Engineer: A tyrosine sits in the Cys-Pro-Tyr-Cys motif of our target, NrdH-redoxin from Desulfosporosinus. The binder is an antibody Fv.

Target: MKHEVIMYTLPLCPYCARAKRFLSSKGILFTEKNILFPGHFKEMRKVTDQIGVPITVVGERILTRFSSAEYEEVFQSK

Starting design: VH: EVKLVESGGDLVKPGGSLKLSCAASGFTFSEYFMSWVRQTPDKRLEWVATIYDDGDTTYYPDSVKGRFTISRDNAKNTLYLQIDSLKSEDTAIYFCARTDDIHSMDYWGQGTSVTVSS VL: DIVMTQSPATLSVTPGDRVSLSCRASQTIFFLVHWYQQKSHESPRLLIKFGSFRASGIPSRFSGSGSGSDFTLSINSVEPEDVGVYYCQNGLSLTATFGGGTKLEIK

Predicted starting complex, target first:
């Protein structure tokens, strides 16, 4: 089974836009969860104690901010 | 470990210009947004500029737009603020601050003082 | 622009008191408020982000609450070292507007 990819975001978030563009350019499907909704924010808090966006969850990996090198490493294995 | 050190504040005349610098260490400077915030004599805080990690995306309030220019040199871990057409209301302590993607400023320098007086 | 209004302007307290500092936004900013402390002759220090989350190293006596346009910073037992000015900041928009501050003093 491929890992589900979940991204927690805010509107007007430059790193969120970069992360989404990265995943889309690689054809990687993901679920975006806008944390202005309290349910999504509470869900994010159960996964990580990091406060910030984006938070991308893939398998057991949790990616914070946006680093193209880190995203290439994680998603390169297809 | 995170350290920000401002410099370049001075006593200047109205209409003059000044360039402030902020030396950064203890973190990967090129991965963070950076801001300038000034504190006026009445202790109010006023945000005056933000620059993104790309060095190209910048934002200013209307009160300083056209007179202030924020820039950065990621190779030198240095943030700059060029202040032109100085006015008396620009008198303040100028802080540089590390800024994240939720607009919080988690580390601040000690400030550099700018005084505009005839 | 979003205007951040703080009250009271000055709050005089005795050590051990529980205190609340108010911040109001001119429009909803959801929970996206940040709080800062500035002690005399020091630069501002981040206390609380996203309305309720303490920054690293901030004592647990500090807490934040509220959403929409009304926010509160609480200190459940004031210590003498808490003297200073407290600022709220709009975290929703790219224009990082600050409130006018609340000065906390010891009687």

How do they meet?

Analyst: Every complex here is a model, and every binding outcome a prediction drawn from it. Numbering runs sequentially along each chain; H: and L: mark the antibody's heavy and light chains, and target residues have no prefix. The heavy chain covers that tyrosine, Tyr15, along with Pro14, Arg18 and Arg65. The light chain lies over a greasy patch including Leu10, Leu36, Phe41 and Ile51.

Engineer: The first round combines H:Y52H, H:D101R and H:I102L. H:Tyr52 rests on Pro14, H:Asp101 on Tyr15 and Val53, and H:Ile102 grazes Leu10 and Val53. What happens?

Analyst: Computed binding goes down, and no reliable pose emerges. An added arginine may suit this arginine-rich site poorly, but the edits cannot be separated.

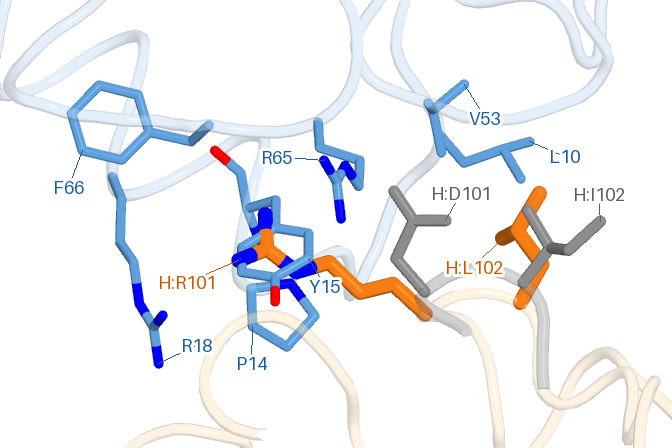
H:D101R and H:I102L overlaid on the earlier pose near Leu10, Tyr15 and Val53, with old side chains gray, new ones orange and target residues blue. Only one of the repeated predictions is pictured each time, with dashes for its possible hydrogen bonds; only those that persist from model to model count as bonds in the text.

Engineer: What about H:Y32L, H:Y52E and L:L32Y? H:Tyr32 leans on and hydrogen-bonds to Arg65, H:Tyr52 covers Pro14, and L:Leu32 meets Leu10.

Analyst: The set is predicted to be harmful. The antibody's placement becomes uncertain, and any of these edits could be responsible.

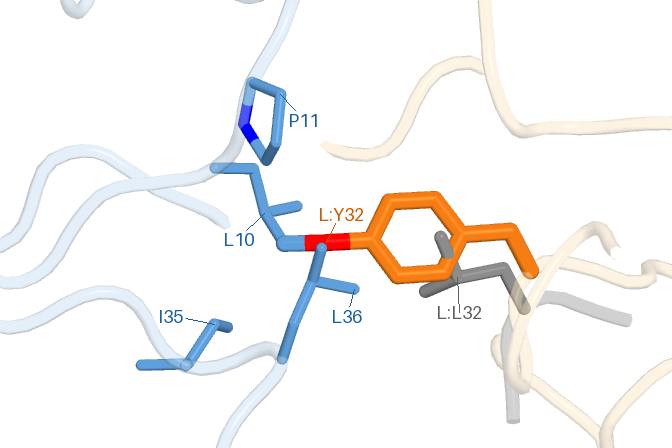
L:L32Y near Leu10, Pro11, Ile35 and Leu36.

Engineer: And H:I102N alone, where the CDR-H3 isoleucine only brushes Leu10 and Val53?

Analyst: It is predicted to bind worse, with no dependable pose. A polar amide probably fits badly among these nonpolar neighbours, however light the original contact.

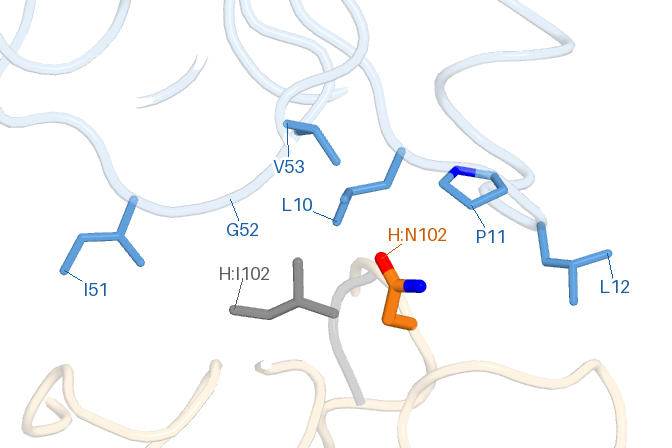
H:I102N near Leu10 and Val53.

Engineer: Next come H:D101F, L:F50L and L:F53V. H:Asp101 touches Tyr15 and Val53. Both CDR-L2 phenylalanines press on Phe41 and Ile51, with L:Phe50 also reaching Leu10 and L:Phe53 reaching Arg45.

Analyst: Predicted binding falls, and the complex is unresolved. Shrinking both rings may uncover the greasy patch, though the heavy-chain edit could also matter.

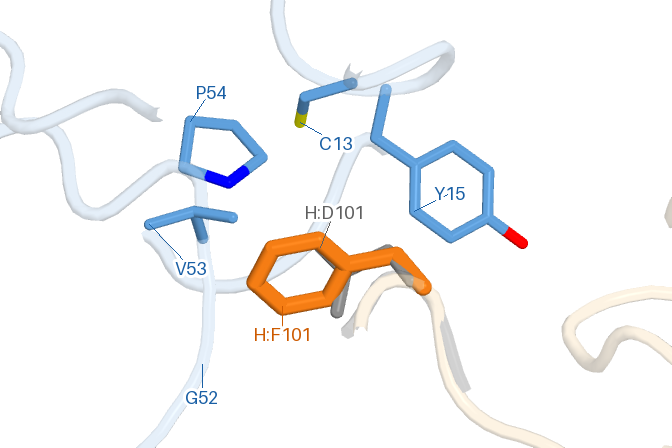
H:D101F overlaid on the earlier pose, near Tyr15 and Val53.

Engineer: How about H:F33K, L:F30W and L:F53Y? These rings contact Pro14 and Tyr15, Leu36, and Phe41, Arg45 and Ile51, respectively.

Analyst: Together they are predicted to be harmful, leaving no trustworthy pose. Lysine on the motif's nonpolar rings is one suspect, but is not tested alone.

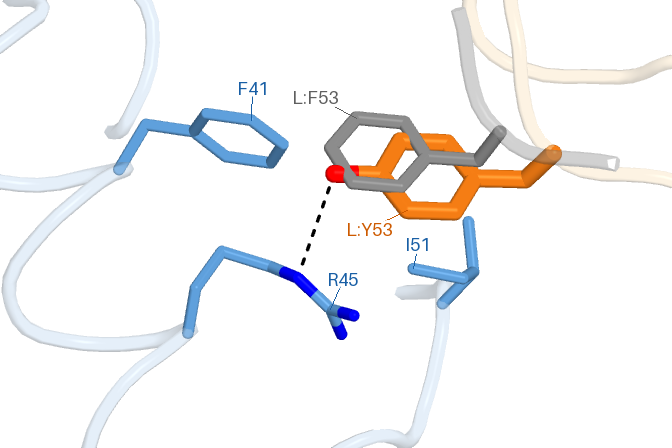
L:F53Y near Phe41, Arg45 and Ile51.

Engineer: L:L94T changes a CDR-L3 leucine with no lasting target contact. Does it register?

Analyst: It is predicted to be harmless. Threonine makes no steady contact either, which probably explains the indifference. The edit is not kept.

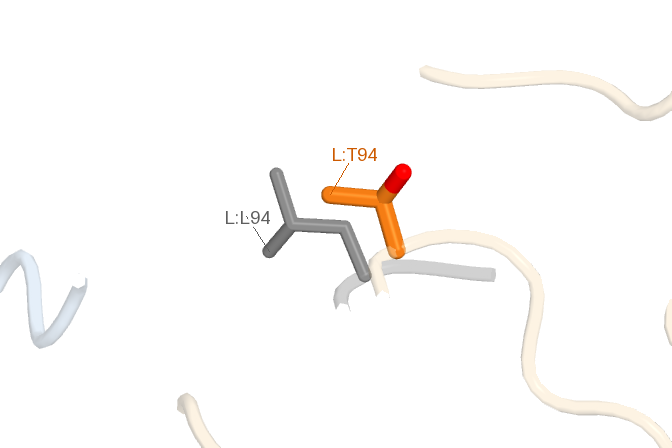
L:L94T, with no target residue near enough to draw.

Engineer: What of L:F30H, whose CDR-L1 ring lies against Leu36?

Analyst: Computed binding holds about level. Histidine still meets Leu36, suggesting that a more polar ring can serve here. The starting design stays.

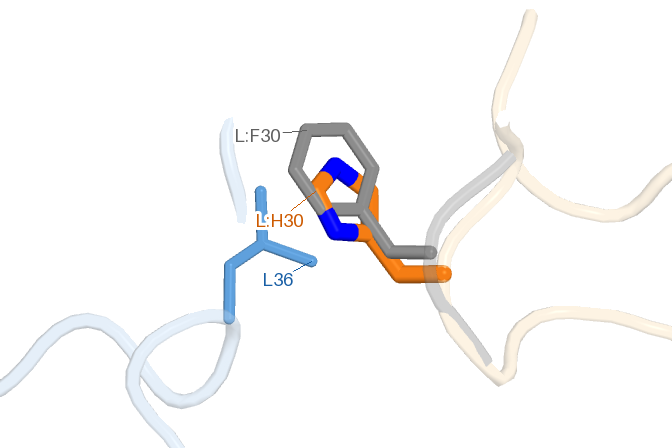
L:F30H beside Leu36.

Engineer: And H:F33L, in CDR-H1, where phenylalanine covers Pro14 and Tyr15?

Analyst: This is predicted to be harmless, and is not adopted. Leucine keeps Tyr15 but loses Pro14; elsewhere, H:Asp54 settles against Arg18 and L:Phe31 leaves Ile35. A nonpolar side chain seems sufficient without a ring.

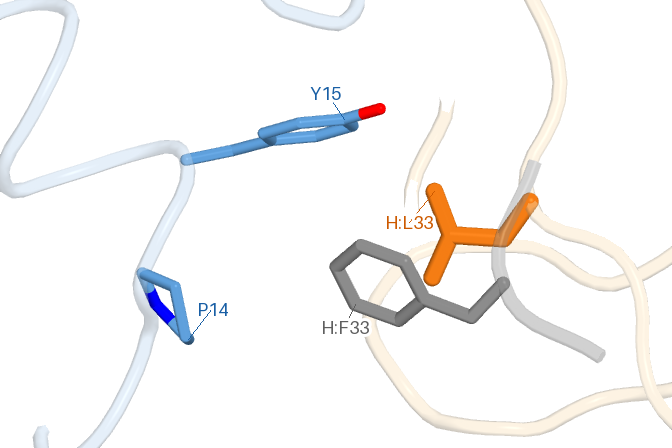
H:F33L beside Pro14 and Tyr15.

Engineer: Now H:D54N, H:D101A and L:F53L. H:Asp54 forms a salt bridge with Arg18, H:Asp101 touches Tyr15 and Val53, and L:Phe53 contacts Phe41, Arg45 and Ile51.

Analyst: The variant is predicted to bind worse, without a credible pose. Removing acids near the target's arginines may contribute, as may the lost ring.

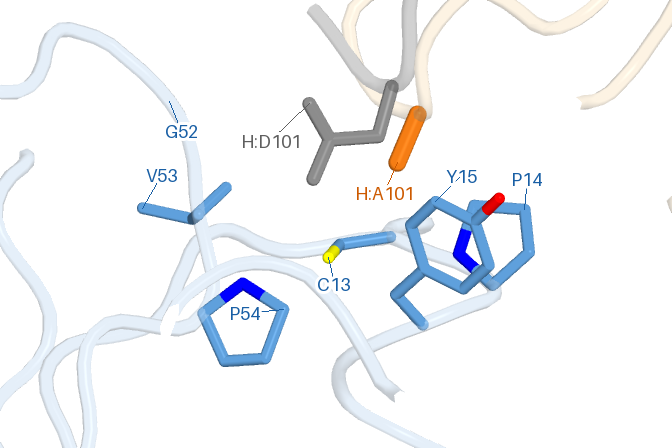
H:D101A near Tyr15 and Val53.

Engineer: Take H:T99E, L:F30Y and L:L92F. L:Phe30 rests on Leu36, while H:Thr99 and L:Leu92 have no stable contacts.

Analyst: Computed binding goes up, making this the best design so far. The backbones of H:Glu99 and H:Phe33 now hydrogen-bond to Tyr15, while H:Glu31 trades that bond for one to Ser67. L:Tyr30 keeps Leu36, and L:Phe92 grazes Leu12 and Leu36. H:Phe33 also gains Arg18, though H:Asp101 leaves Tyr15 and L:Phe31 leaves Ile35. The rearrangement around Tyr15 may help, but no single edit can take credit.

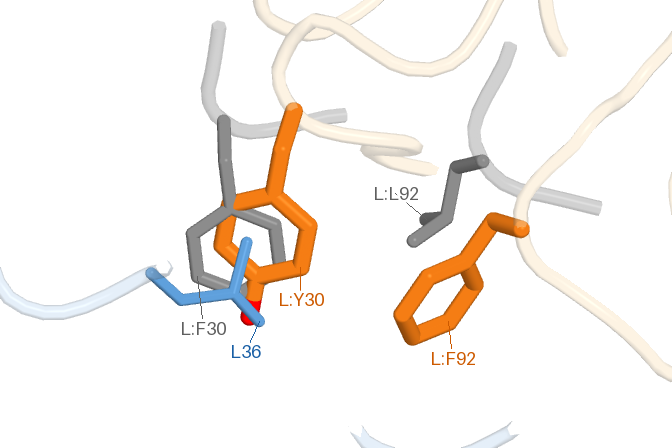
L:F30Y and L:L92F near Leu36.

Engineer: Building on that, what does H:E99D do? The glutamate's backbone bonds to Tyr15.

Analyst: Computed binding goes down sharply. The backbone bond survives and H:Ile102 gains Leu10, so the contacts do not explain it. Side-chain length may matter to the shape of CDR-H3.

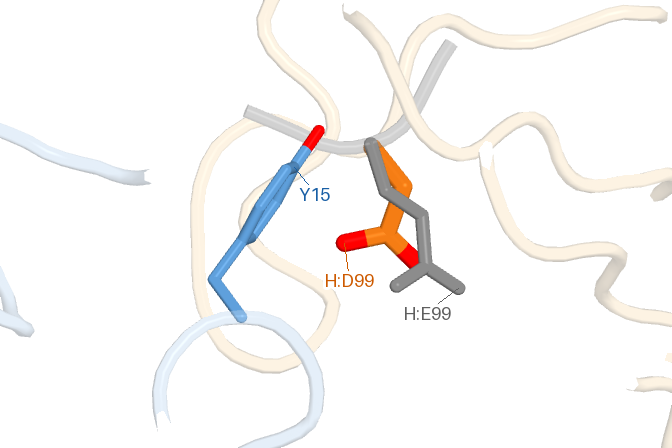
H:E99D beside Tyr15.

Engineer: And H:H103D, at a CDR-H3 histidine with no persistent target contact?

Analyst: It is predicted to be harmful. Aspartate makes no steady contact either, but H:Asp54 loses its Arg18 salt bridge and H:Asp101 its bond to Val53's backbone. L:Phe50 gains Leu10 and L:Leu94 gains Pro14, so the new charge perhaps shifts the whole fit.

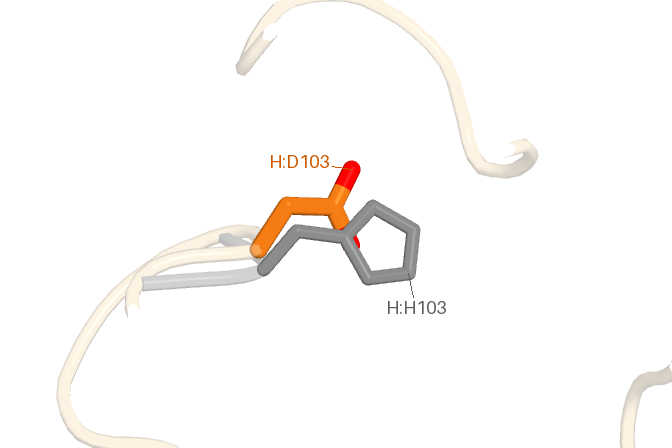
H:H103D, with no target residue within drawing range.

Engineer: Consider H:Y32I, H:D56K and L:L94V. H:Tyr32 lies against and bonds to Arg65, H:Asp56 has no regular contact, and L:Leu94 skims Leu12.

Analyst: That is predicted to bind far worse, and the pose is indeterminate. Losing the tyrosine or bringing lysine toward the arginines could each contribute.

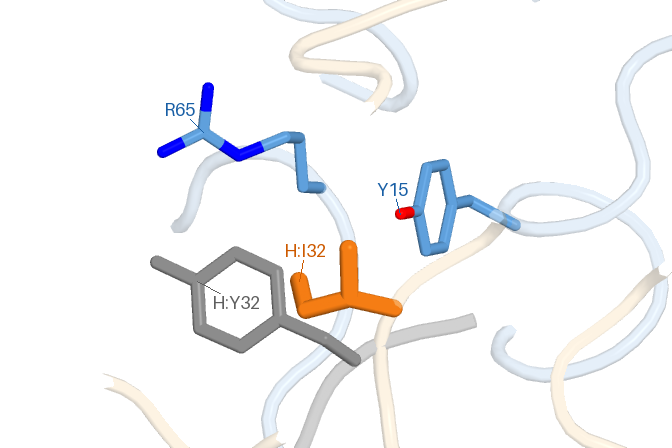
H:Y32I near Tyr15 and Arg65.

Engineer: What about H:D56G alone, at that CDR-H2 aspartate without a steady partner?

Analyst: The edit is predicted to be helpful and joins the best design so far. Glycine only brushes Arg21, too little to explain the gain; its flexibility may let the loop settle.

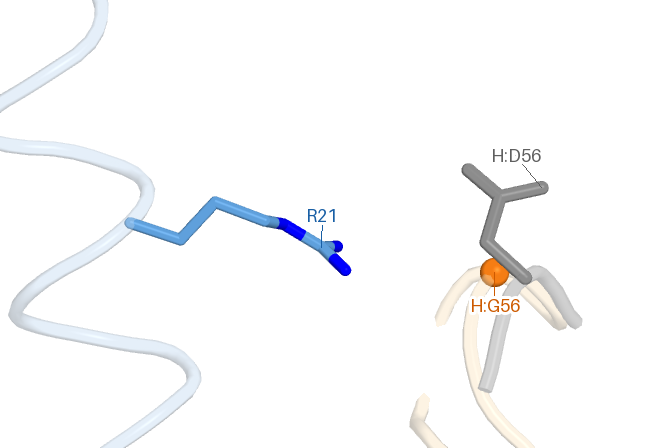
H:D56G near Arg21.

Engineer: Then H:Y52D? The tyrosine now rests on Pro14 and Arg18 and bonds to Pro14's backbone.

Analyst: Computed binding is about unchanged, so tyrosine stays. Aspartate forms a salt bridge with Arg21, which plausibly offsets the lost packing. H:Tyr32 also loses its Arg65 bond, and L:Lys49 its packing against Ile51.

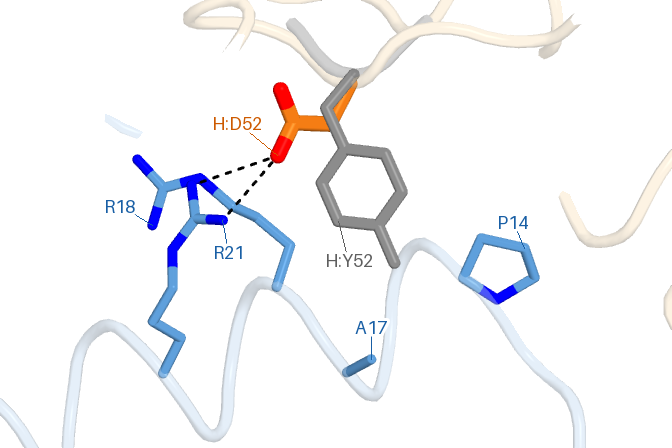
H:Y52D near Pro14, Arg18 and Arg21.

Engineer: How does L:L94T fare in this design, where the leucine sits against Leu12?

Analyst: Here it is predicted to be harmful. Threonine still touches Leu12, and L:Phe31 gains Leu10. A smaller, polar side chain probably covers Leu12 less well, which cost nothing when this position was out of contact.

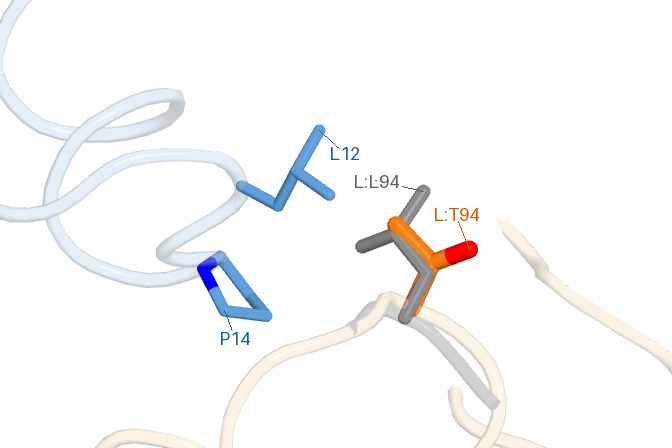
L:L94T near Leu12 and Pro14.

Engineer: And L:L32Y by itself, replacing the CDR-L1 leucine against Leu10?

Analyst: Computed binding drops steeply, with no convincing pose. Tyrosine may be too bulky here, which could also account for the earlier combination containing it.

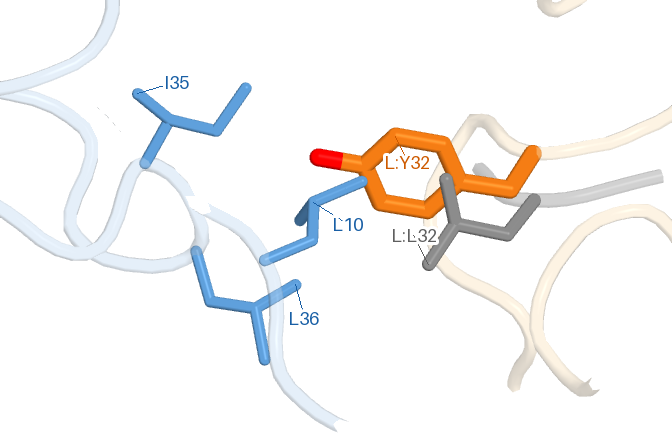
L:L32Y near Leu10, Ile35 and Leu36.

Engineer: What does H:D100L do? That CDR-H3 aspartate only grazes Tyr15 and Arg65.

Analyst: It is predicted to bind better, and is kept. Leucine merely brushes Tyr15, but H:Ile102 moves from Pro14 to Leu10 and framework residue L:Lys49 bonds to Ile51's backbone, while H:Tyr32 loses its Arg65 bond. The benefit may come indirectly, through loop positioning.

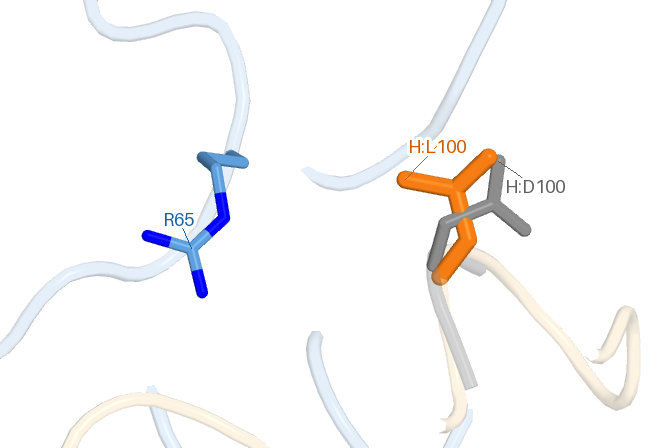
H:D100L near Arg65.

Engineer: Which design comes out best overall?

Analyst: The one carrying H:D56G, H:T99E, H:D100L, L:F30Y and L:L92F. It is predicted to bind far better than the start, with a confidently modelled interface.

Final design: VH: EVKLVESGGDLVKPGGSLKLSCAASGFTFSEYFMSWVRQTPDKRLEWVATIYDDGGTTYYPDSVKGRFTISRDNAKNTLYLQIDSLKSEDTAIYFCARELDIHSMDYWGQGTSVTVSS VL: DIVMTQSPATLSVTPGDRVSLSCRASQTIYFLVHWYQQKSHESPRLLIKFGSFRASGIPSRFSGSGSGSDFTLSINSVEPEDVGVYYCQNGFSLTATFGGGTKLEIK

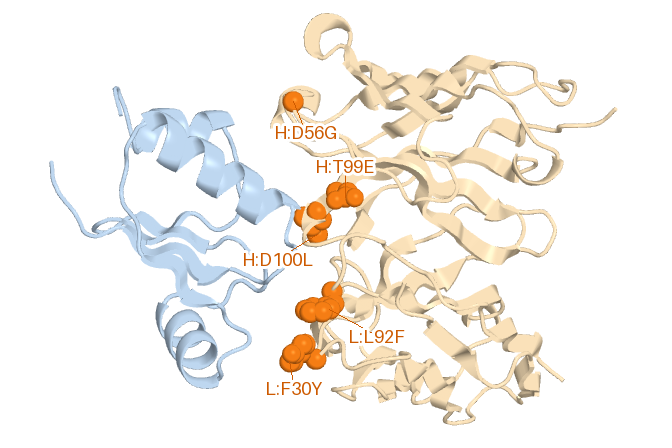
The final complex, with target pale blue, binder pale orange and changed side chains as orange spheres.

Engineer: So what does this target want?

Analyst: The predictions favor nonpolar cover for Pro14 and Tyr15 from H:Phe33, where leucine is tolerated, and backbone bonds to Tyr15 from H:Phe33 and H:Glu99. Acids at H:Asp53 and H:Asp54 pair with Arg18, the latter also with Arg21, and H:Tyr52 can trade its packing for an Arg21 salt bridge. H:Glu31 and H:Tyr32 engage the stretch from Arg65 to Ala69.

On the greasy side, they favor L:Leu32 and H:Ile102 against Leu10, L:Leu94 against Leu12, and a ring like L:Tyr30 on Leu36. L:Phe50 and L:Phe53 cover Ile51, though neither is tested alone. H:Gly56 and H:Leu100 both do better than aspartate, so acids are not welcome everywhere.

The predictions argue against enlarging L:Leu32 to tyrosine, shortening H:Glu99, putting aspartate at H:His103, or making H:Ile102 or an engaged L:Leu94 polar. Added positive charge also looks risky, although it appears only in combined edits.